Interviewer: The target is a dinitrogenase iron-molybdenum cofactor biosynthesis domain-containing protein from Spirochaetota, possibly one domain of it: MIRAIATDDKLTVSKVFGRARYFAIFKGDDSEPTFLEGTYAAEHGAGTGAAALLAGQGVQEAIGPEFGPKAQEALIQVGIALTIAKAGTSFAELVQR

The starting nanobody, numbered sequentially, is: QVQLQESGGGLVQAGGSLRLSCAASGSTSSIYSMGWYRQAPGKEREFVAGISRSGLTLYADSVKGRFTISRDNDTVYLQMNSLKPEDTAVYYCAAKVITGSDPITVKQYWGQGTQVTVSS

Folding the sequences together gives this model.
Amino acid sequence: MIRAIATDDKLTVSKVFGRARYFAIFKGDDSEPTFLEGTYAAEHGAGTGAAALLAGQGVQEAIGPEFGPKAQEALIQVGIALTIAKAGTSFAELVQR
Amino acid sequence: QVQLQESGGGLVQAGGSLRLSCAASGSTSSIYSMGWYRQAPGKEREFVAGISRSGLTLYADSVKGRFTISRDNDTVYLQMNSLKPEDTAVYYCAAKVITGSDPITVKQYWGQGTQVTVSS
């Protein structure tokens, strides 16, 4: 299962999903992610751009602190599950669950 | 239950156009969005285009500007222009139904697929 966690510091869940600096991509049982640069700088459509980016990576689950209406709609369109985790939650906590 | 029937695939020369159709039947009122995926031999199935109930469209970068998705009731269409040999794949229609709220989960229904072959 390929999961993406929205993050600004590469260690914890970001404050927002669509404007996150990075996405941490976890594949299967891997304890170490790879990092993608987020769509945070997009003039508009950051949330829909993030959904398209994650779909291109084969992501099946997106983890973030909240999802704006357009981001949520786009993620559902591409078949990505949406999981809410509090901003600041560490990746270690999410992986151990 | 949702059933999907694709049509419109075939053989076309590079630079040509093709229009795919997908008709949904069954419990179609539950459908949140419909769209298209494709799978080339030896590769994973990839998202191509989608359209939601609200009319929001989404495209993979590789097809932007060349493909257009549209919807008429329970039928979606994919107009494929300026086709390239790299577009050769089996194209699958998909319908998305929301099945959970925390996490938000999505059930996907799939068509049988229609072959698109773009010759050089």
């Amino acid at each position: 299962m390929i999961r993406a966690i929205a993050t600004d510091d590469k260690l914890t869940v970001s404050k927002v999903f669509g404007r996150a600096r990075y996405f941490a991509i976890f594949k299967g049982d891997d304890s170490e992610p790879t990092f993608l640069e987020g769509t945070y700088a997009a003039e508009h459509g950051a949330g829909t751009g993030a959904a398209a980016l994650l779909a291109g990576q084969g992501v099946q689950e997106a983890i973030g602190p909240e999802f704006g209406p357009k981001a949520q709609e786009a993620l559902i369109q591409v078949g990505i599950a949406l999981t809410i985790a509090k901003a600041g939650t560490s990746f270690a906590e999410l992986v151990q669950r | 239950q949702v059933q999907l029937q694709e049509s419109g695939g075939g053989l076309v020369q590079a630079g040509g156009s093709l229009r795919l159709s997908c008709a949904a039947s069954g419990s179609t009122s539950s459908i949140y969005s419909m769209g298209w995926y494709r799978q080339a031999p030896g590769k994973e199935r990839e998202f191509v285009a989608g359209i939601s109930r609200s009319g929001l469209t989404l495209y993979a970068d590789s097809v932007k500007g060349r493909f257009t998705i549209s919807r008429d009731n329970d039928t979606v269409y994919l107009q494929m222009n300026s086709l390239k040999p790299e577009d050769t794949a089996v194209y699958y229609c998909a319908a998305k139904v929301i099945t959970g709220s925390d996490p938000i989960t999505v059930k996907q229904y799939w068509g049988q697929g229609t072959q698109v072959t773009v010759s050089s």

Designer: Every structure and effect here comes from a prediction model, and none from binding measurements.

Interviewer: What does Y32R in the nanobody's CDR1 do?

Designer: It is predicted to improve binding and becomes the current lead. The starting design has no reliable placement on the target, whereas R32 rests against the target's helical I76. Arginine's long stem can cover a hydrophobic side chain while its charge stays wet, though one contact hardly explains a whole pose settling.

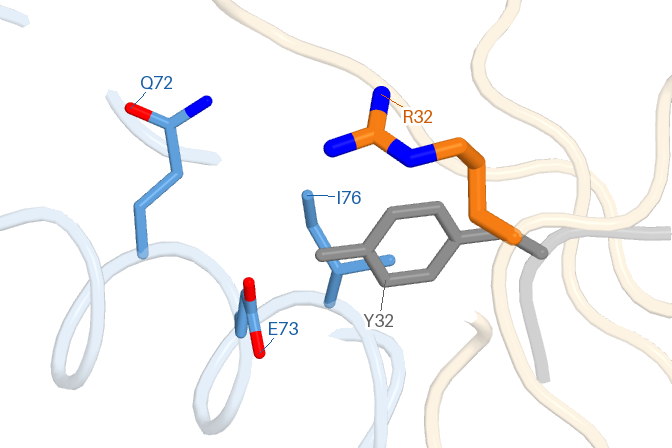
Y32R near target Q72, E73 and I76, with the old side chain gray, the new one orange and target residues blue. These views use one predicted model apiece and draw its polar contacts as dashes; only those that persist from model to model count as bonds in the text.

Interviewer: And I51Y+S52A, in CDR2?

Designer: The pair comes out behind in the prediction. In the lead, I51 grazes target Q77, while S52 lies against Q77 and hydrogen-bonds to target E73. The variant's pose is uncertain. Alanine lacks the bonding hydroxyl and tyrosine adds bulk, so either could be responsible.

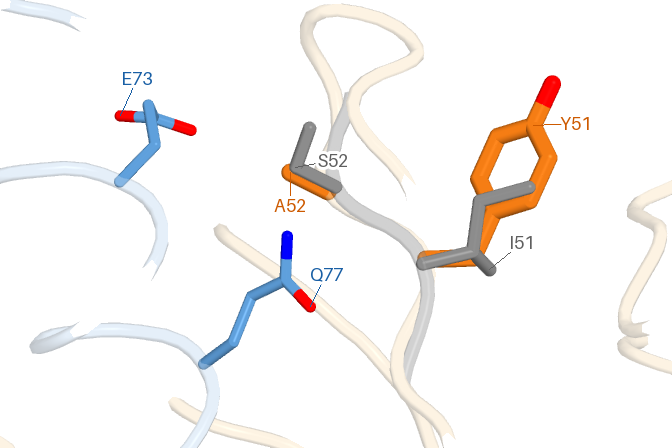
I51Y+S52A beside target E73 and Q77.

Interviewer: How does L58I+K96L fare?

Designer: It is computed to be strongly unfavorable, with no dependable pose. L58 in CDR2 normally touches target A74, and K96 in CDR3 lies along target Q77 and hydrogen-bonds to its backbone. Leucine's side chain cannot make that bond, but this step doesn't separate the mutations.

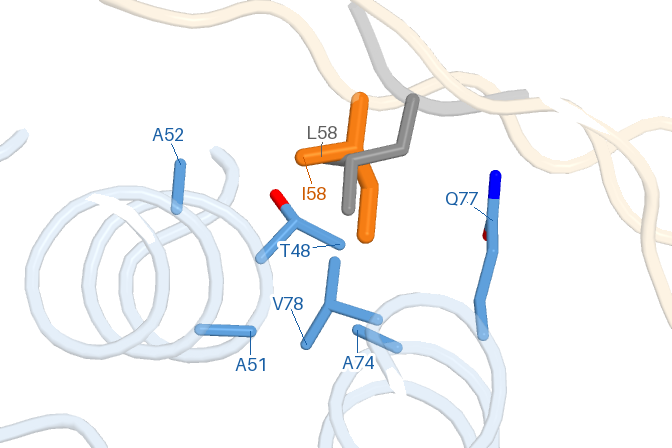
L58I among target residues including T48, A74 and V78.

Interviewer: What about K96L+D102T, both in CDR3?

Designer: That falls far behind in the prediction, and again the placement is unclear. D102 has no lasting target contact to lose, so suspicion falls on removing the lysine that bonds to target Q77.

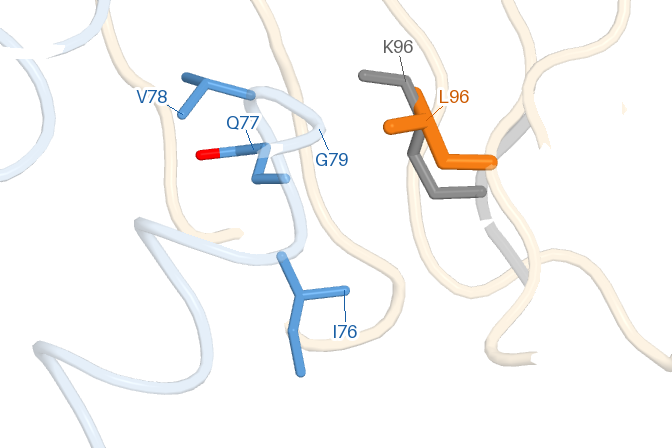
K96L beside target I76, Q77, V78 and G79.

Interviewer: What happens with S52D+L58M?

Designer: It is predicted to impair binding severely, leaving no settled pose. Aspartate would put a negative charge where serine bonds to the target's acidic E73, and methionine changes the shape presented to target A74. Repulsion is plausible, but either mutation may contribute.

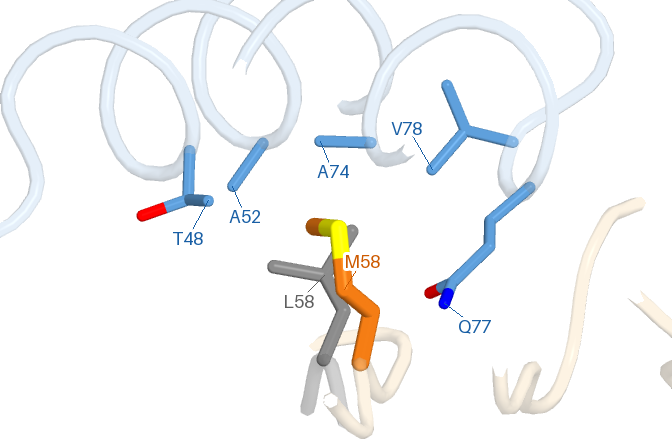
L58M near target T48, A74 and V78.

Interviewer: And K96L alone?

Designer: It is predicted to be very harmful, enough by itself to unsettle the pose and account for both earlier pairs containing it. Target Q77 lies near the end of a helix, where backbone carbonyls often lack partners. Lysine's amine can serve one, and leucine presumably fails because it offers only hydrocarbon.

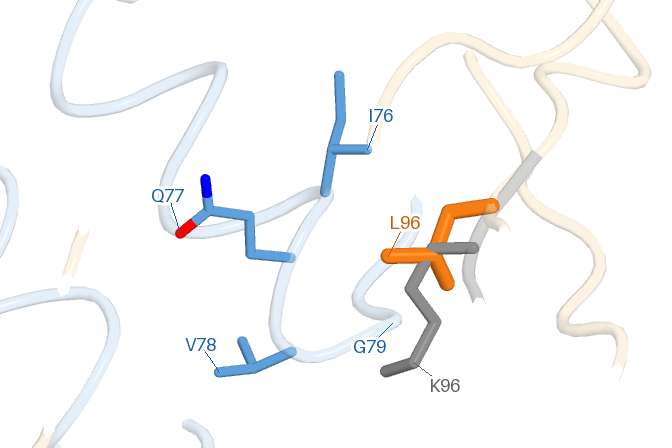
K96L on its own, with target I76 through G79.

Interviewer: What does P103Y+T105G do in CDR3?

Designer: The prediction puts it far behind, with no trustworthy arrangement. In the lead, P103 rests on T83 in a target strand, and T105 brushes target A81. Removing a rigid proline and adding a flexible glycine could both loosen the loop, so neither can be singled out.

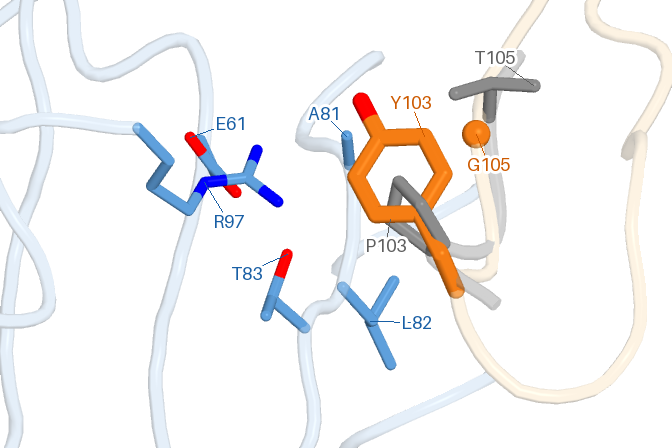
P103Y+T105G near target residues including A81, L82 and T83.

Interviewer: How about S52R?

Designer: It is computed to be highly unfavorable, and the pose becomes uncertain. Arginine might seem a natural partner for target E73, but serine bonds to that residue while tucked against target Q77. I infer that the space suits a small side chain, regardless of charge.

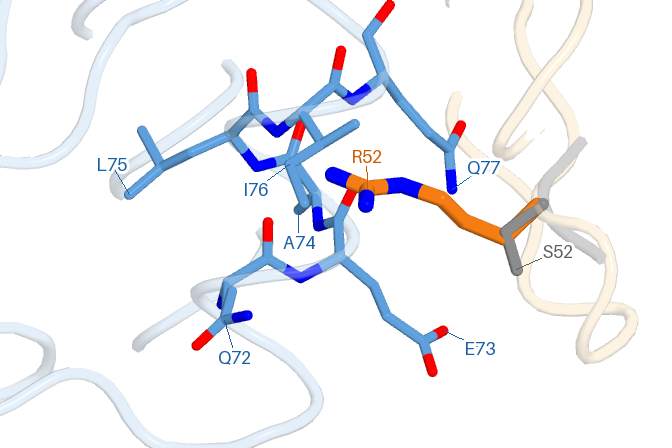
S52R laid onto the lead's pose, beside target residues including E73 and Q77.

Interviewer: And D102T by itself?

Designer: It is predicted to be harmless but no help, so the lead stays. Neither aspartate nor threonine holds a steady target contact. That supports K96L as the cause of their pair's setback.

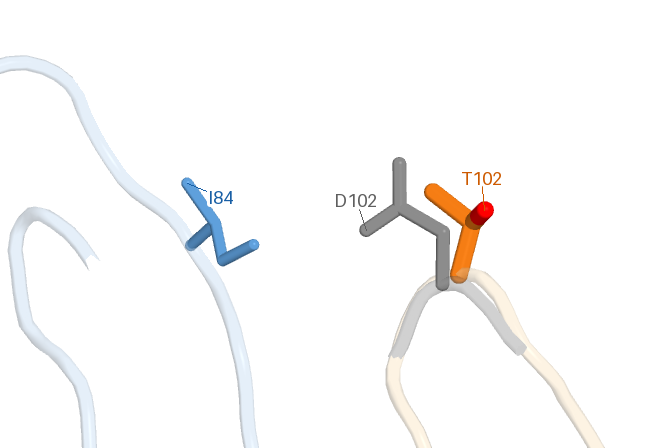
D102T near target I84.

Interviewer: What does L56V do in CDR2?

Designer: It is predicted to impair binding. L56 touches target T48, K70, E73 and A74, and its backbone hydrogen-bonds to target Q77. With valine, no clear pose emerges. The shorter, beta-branched side chain probably cannot span the same patch.

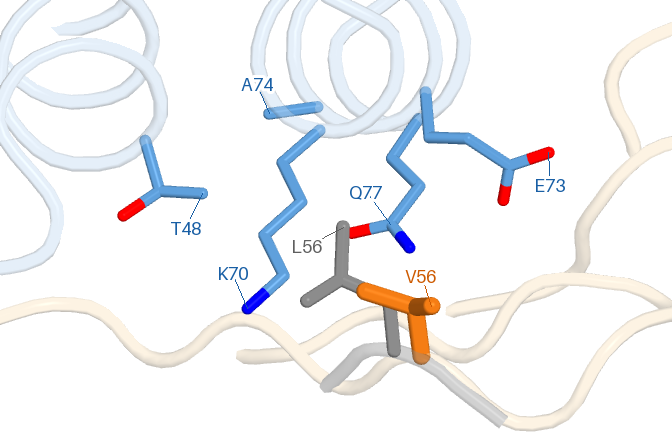
L56V facing target T48, K70, E73, A74 and Q77.

Interviewer: And L56R?

Designer: That also comes out behind in the prediction, without a firm placement. Arginine has reach, but brings positive charge near target K70 as well as E73. Together, these steps suggest that leucine's particular shape and nonpolar surface suit the patch.

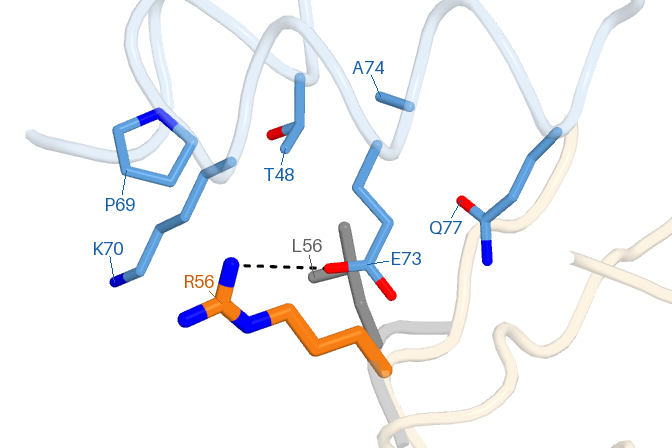
L56R near target residues including T48, K70, E73 and A74.

Interviewer: What about S33Y, in CDR1?

Designer: It is predicted to be very harmful. The small S33 sits against target Q77, and with tyrosine the model cannot place the nanobody reliably. An aromatic ring likely needs more room than is available.

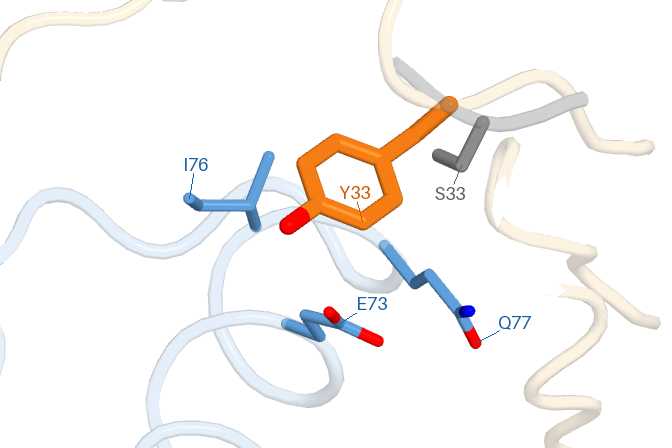
S33Y beside target E73, I76 and Q77.

Interviewer: How does T57N turn out?

Designer: This CDR2 mutation is computed to be strongly unfavorable, and the pose is no longer clear. T57 only skims target Q77, so the contacts don't explain so large an effect.

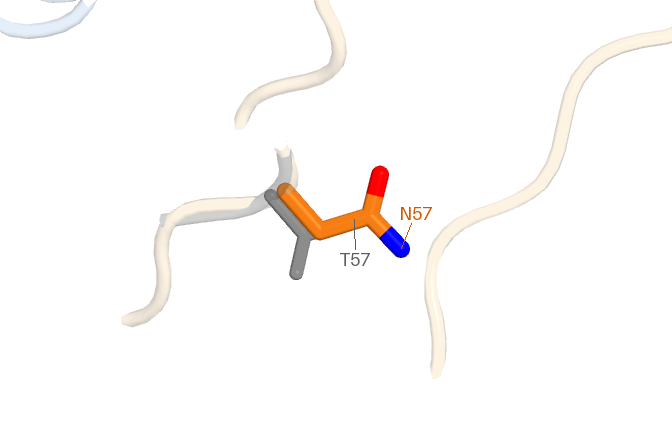
T57N, with no target residue close enough to be drawn.

Interviewer: What about K96Y+P103S?

Designer: It lands far behind in the prediction, with an unresolved pose. It replaces both the lysine bonding to target Q77 and the proline resting on target T83. The K96L result makes losing lysine a likely cause, though P103S may add to it.

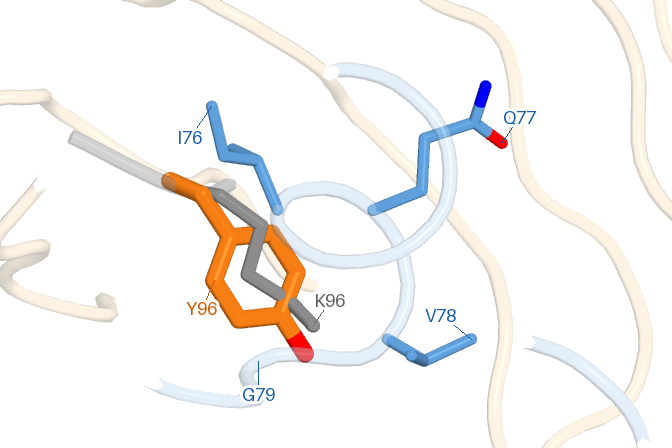
K96Y laid onto the lead's pose, with target I76 through G79.

Interviewer: And L58F?

Designer: It is predicted to impair binding greatly. Leucine fits against target A74, whereas phenylalanine yields no convincing placement. The broad, rigid ring may fit poorly there. Isoleucine and methionine appear only in pairs, so their own effects remain unknown.

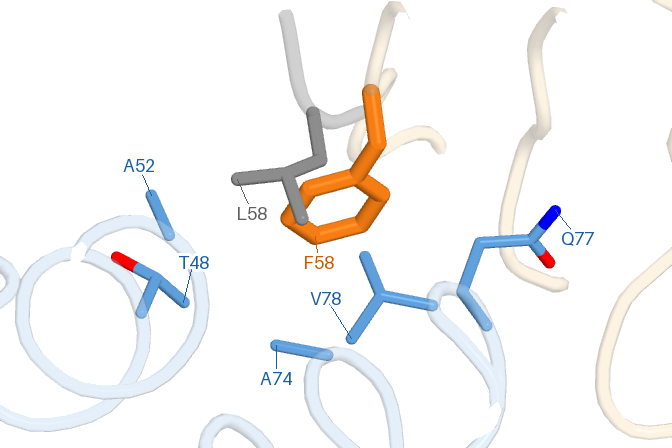
L58F near target T48, A52, A74, Q77 and V78.

Interviewer: What does D102N do?

Designer: It is predicted to improve binding greatly and becomes the current lead, alongside Y32R. Where aspartate has no stable contact, N102 lies against target I84 and hydrogen-bonds to its backbone. Threonine also removes the charge without any gain, so the amide's reach and bonding geometry probably matter. The improvement comes despite S52 and S54 losing their bonds to target E73, and I104 losing contact with target Q72.

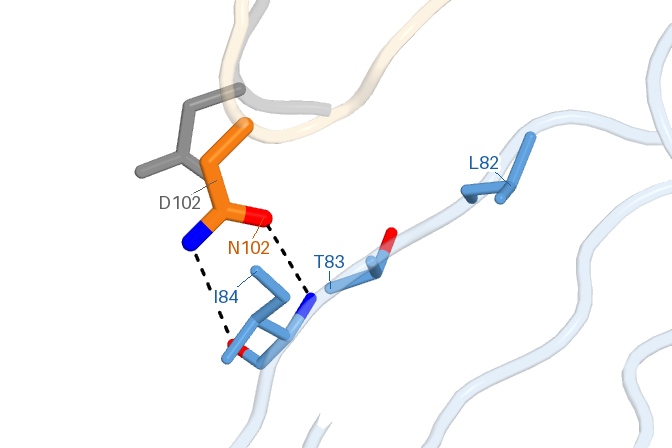
D102N beside target L82, T83 and I84.

Interviewer: How does S33A+T99S compare with that lead?

Designer: It comes out ahead in the prediction, and both mutations carry forward. A33 keeps serine's contact with target Q77, while position 99 in CDR3 has no persistent contact either way. Elsewhere, I51 gains a backbone hydrogen bond to Q77, and S52 and S54 regain theirs to target E73. Alanine may let CDR2 settle more closely, but neither mutation is tested alone.

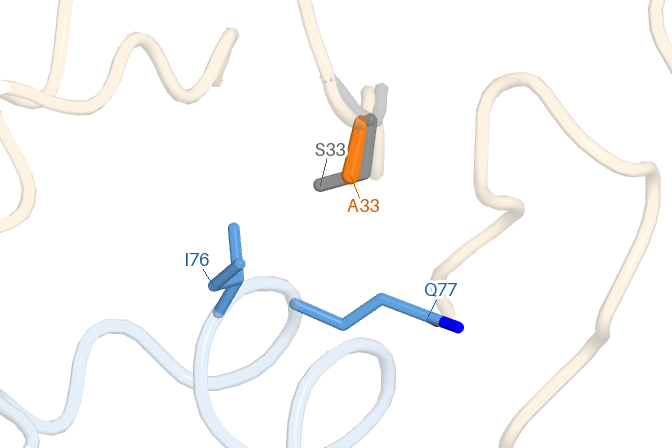
S33A beside target I76 and Q77.

Interviewer: And A33D?

Designer: It is computed to be very unfavorable. Alanine's methyl group nestles against target Q77, while aspartate leaves the pose in doubt. Crowding a carboxylate there, near target E73, is probably costly. Like the tyrosine result, this points to a small, uncharged residue.

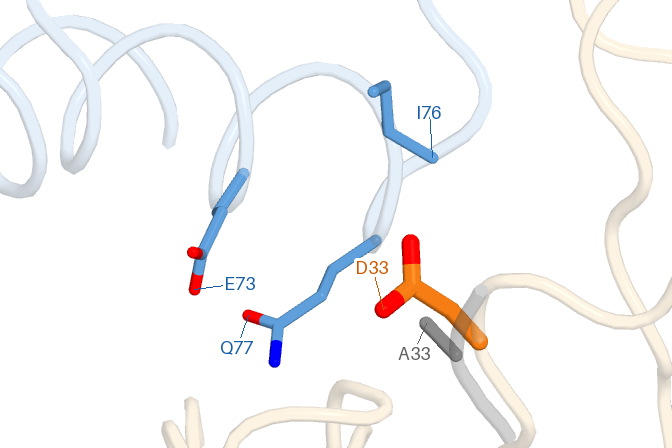
A33D near target E73, I76 and Q77.

Interviewer: Which design is best overall?

Designer: The one carrying Y32R+S33A+T99S+D102N. It comes out far ahead of the start in the prediction, with a confidently modelled interface: QVQLQESGGGLVQAGGSLRLSCAASGSTSSIRAMGWYRQAPGKEREFVAGISRSGLTLYADSVKGRFTISRDNDTVYLQMNSLKPEDTAVYYCAAKVISGSNPITVKQYWGQGTQVTVSS

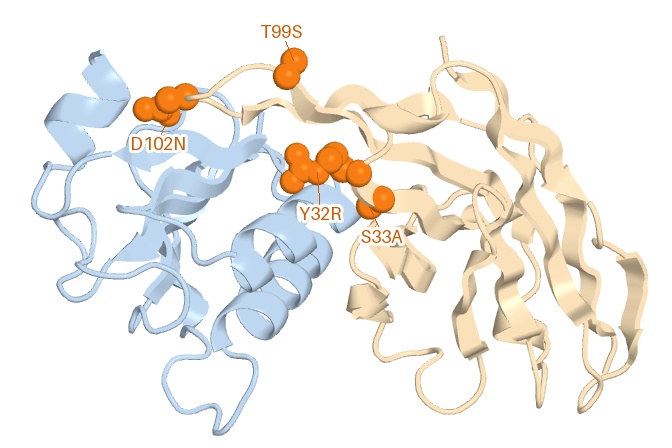
The final complex, with the target pale blue, the nanobody pale orange and side chains that differ from the start as orange spheres.

Interviewer: So what does this target want from a binder?

Designer: The predictions favor gripping a helix and its neighboring strand together. On the helix, target Q77 is the hub, hydrogen-bonding with the nanobody's K96 and the backbones of I51 and L56. Target I76 is covered by R32, K96, I98 and V106, and target E73 bonds with S52 and S54. In the nanobody's framework, F47 rests on target V78 and Y37 bonds to that residue's backbone. Along the strand, CDR3's I104 pairs backbone to backbone with target L82, P103 meets target T83, and N102 bonds to target I84.

In the nanobody, that means arginine at 32, a small uncharged residue at 33, serine at 52, lysine at 96 and asparagine's amide at 102. The predictions also favor keeping leucine at 56 and 58, threonine at 57 and, more tentatively, proline at 103. They argue against bulk or charge at 33 and 52, a shorter or charged side chain at 56, a ring at 58, and trading K96's amine for hydrocarbon.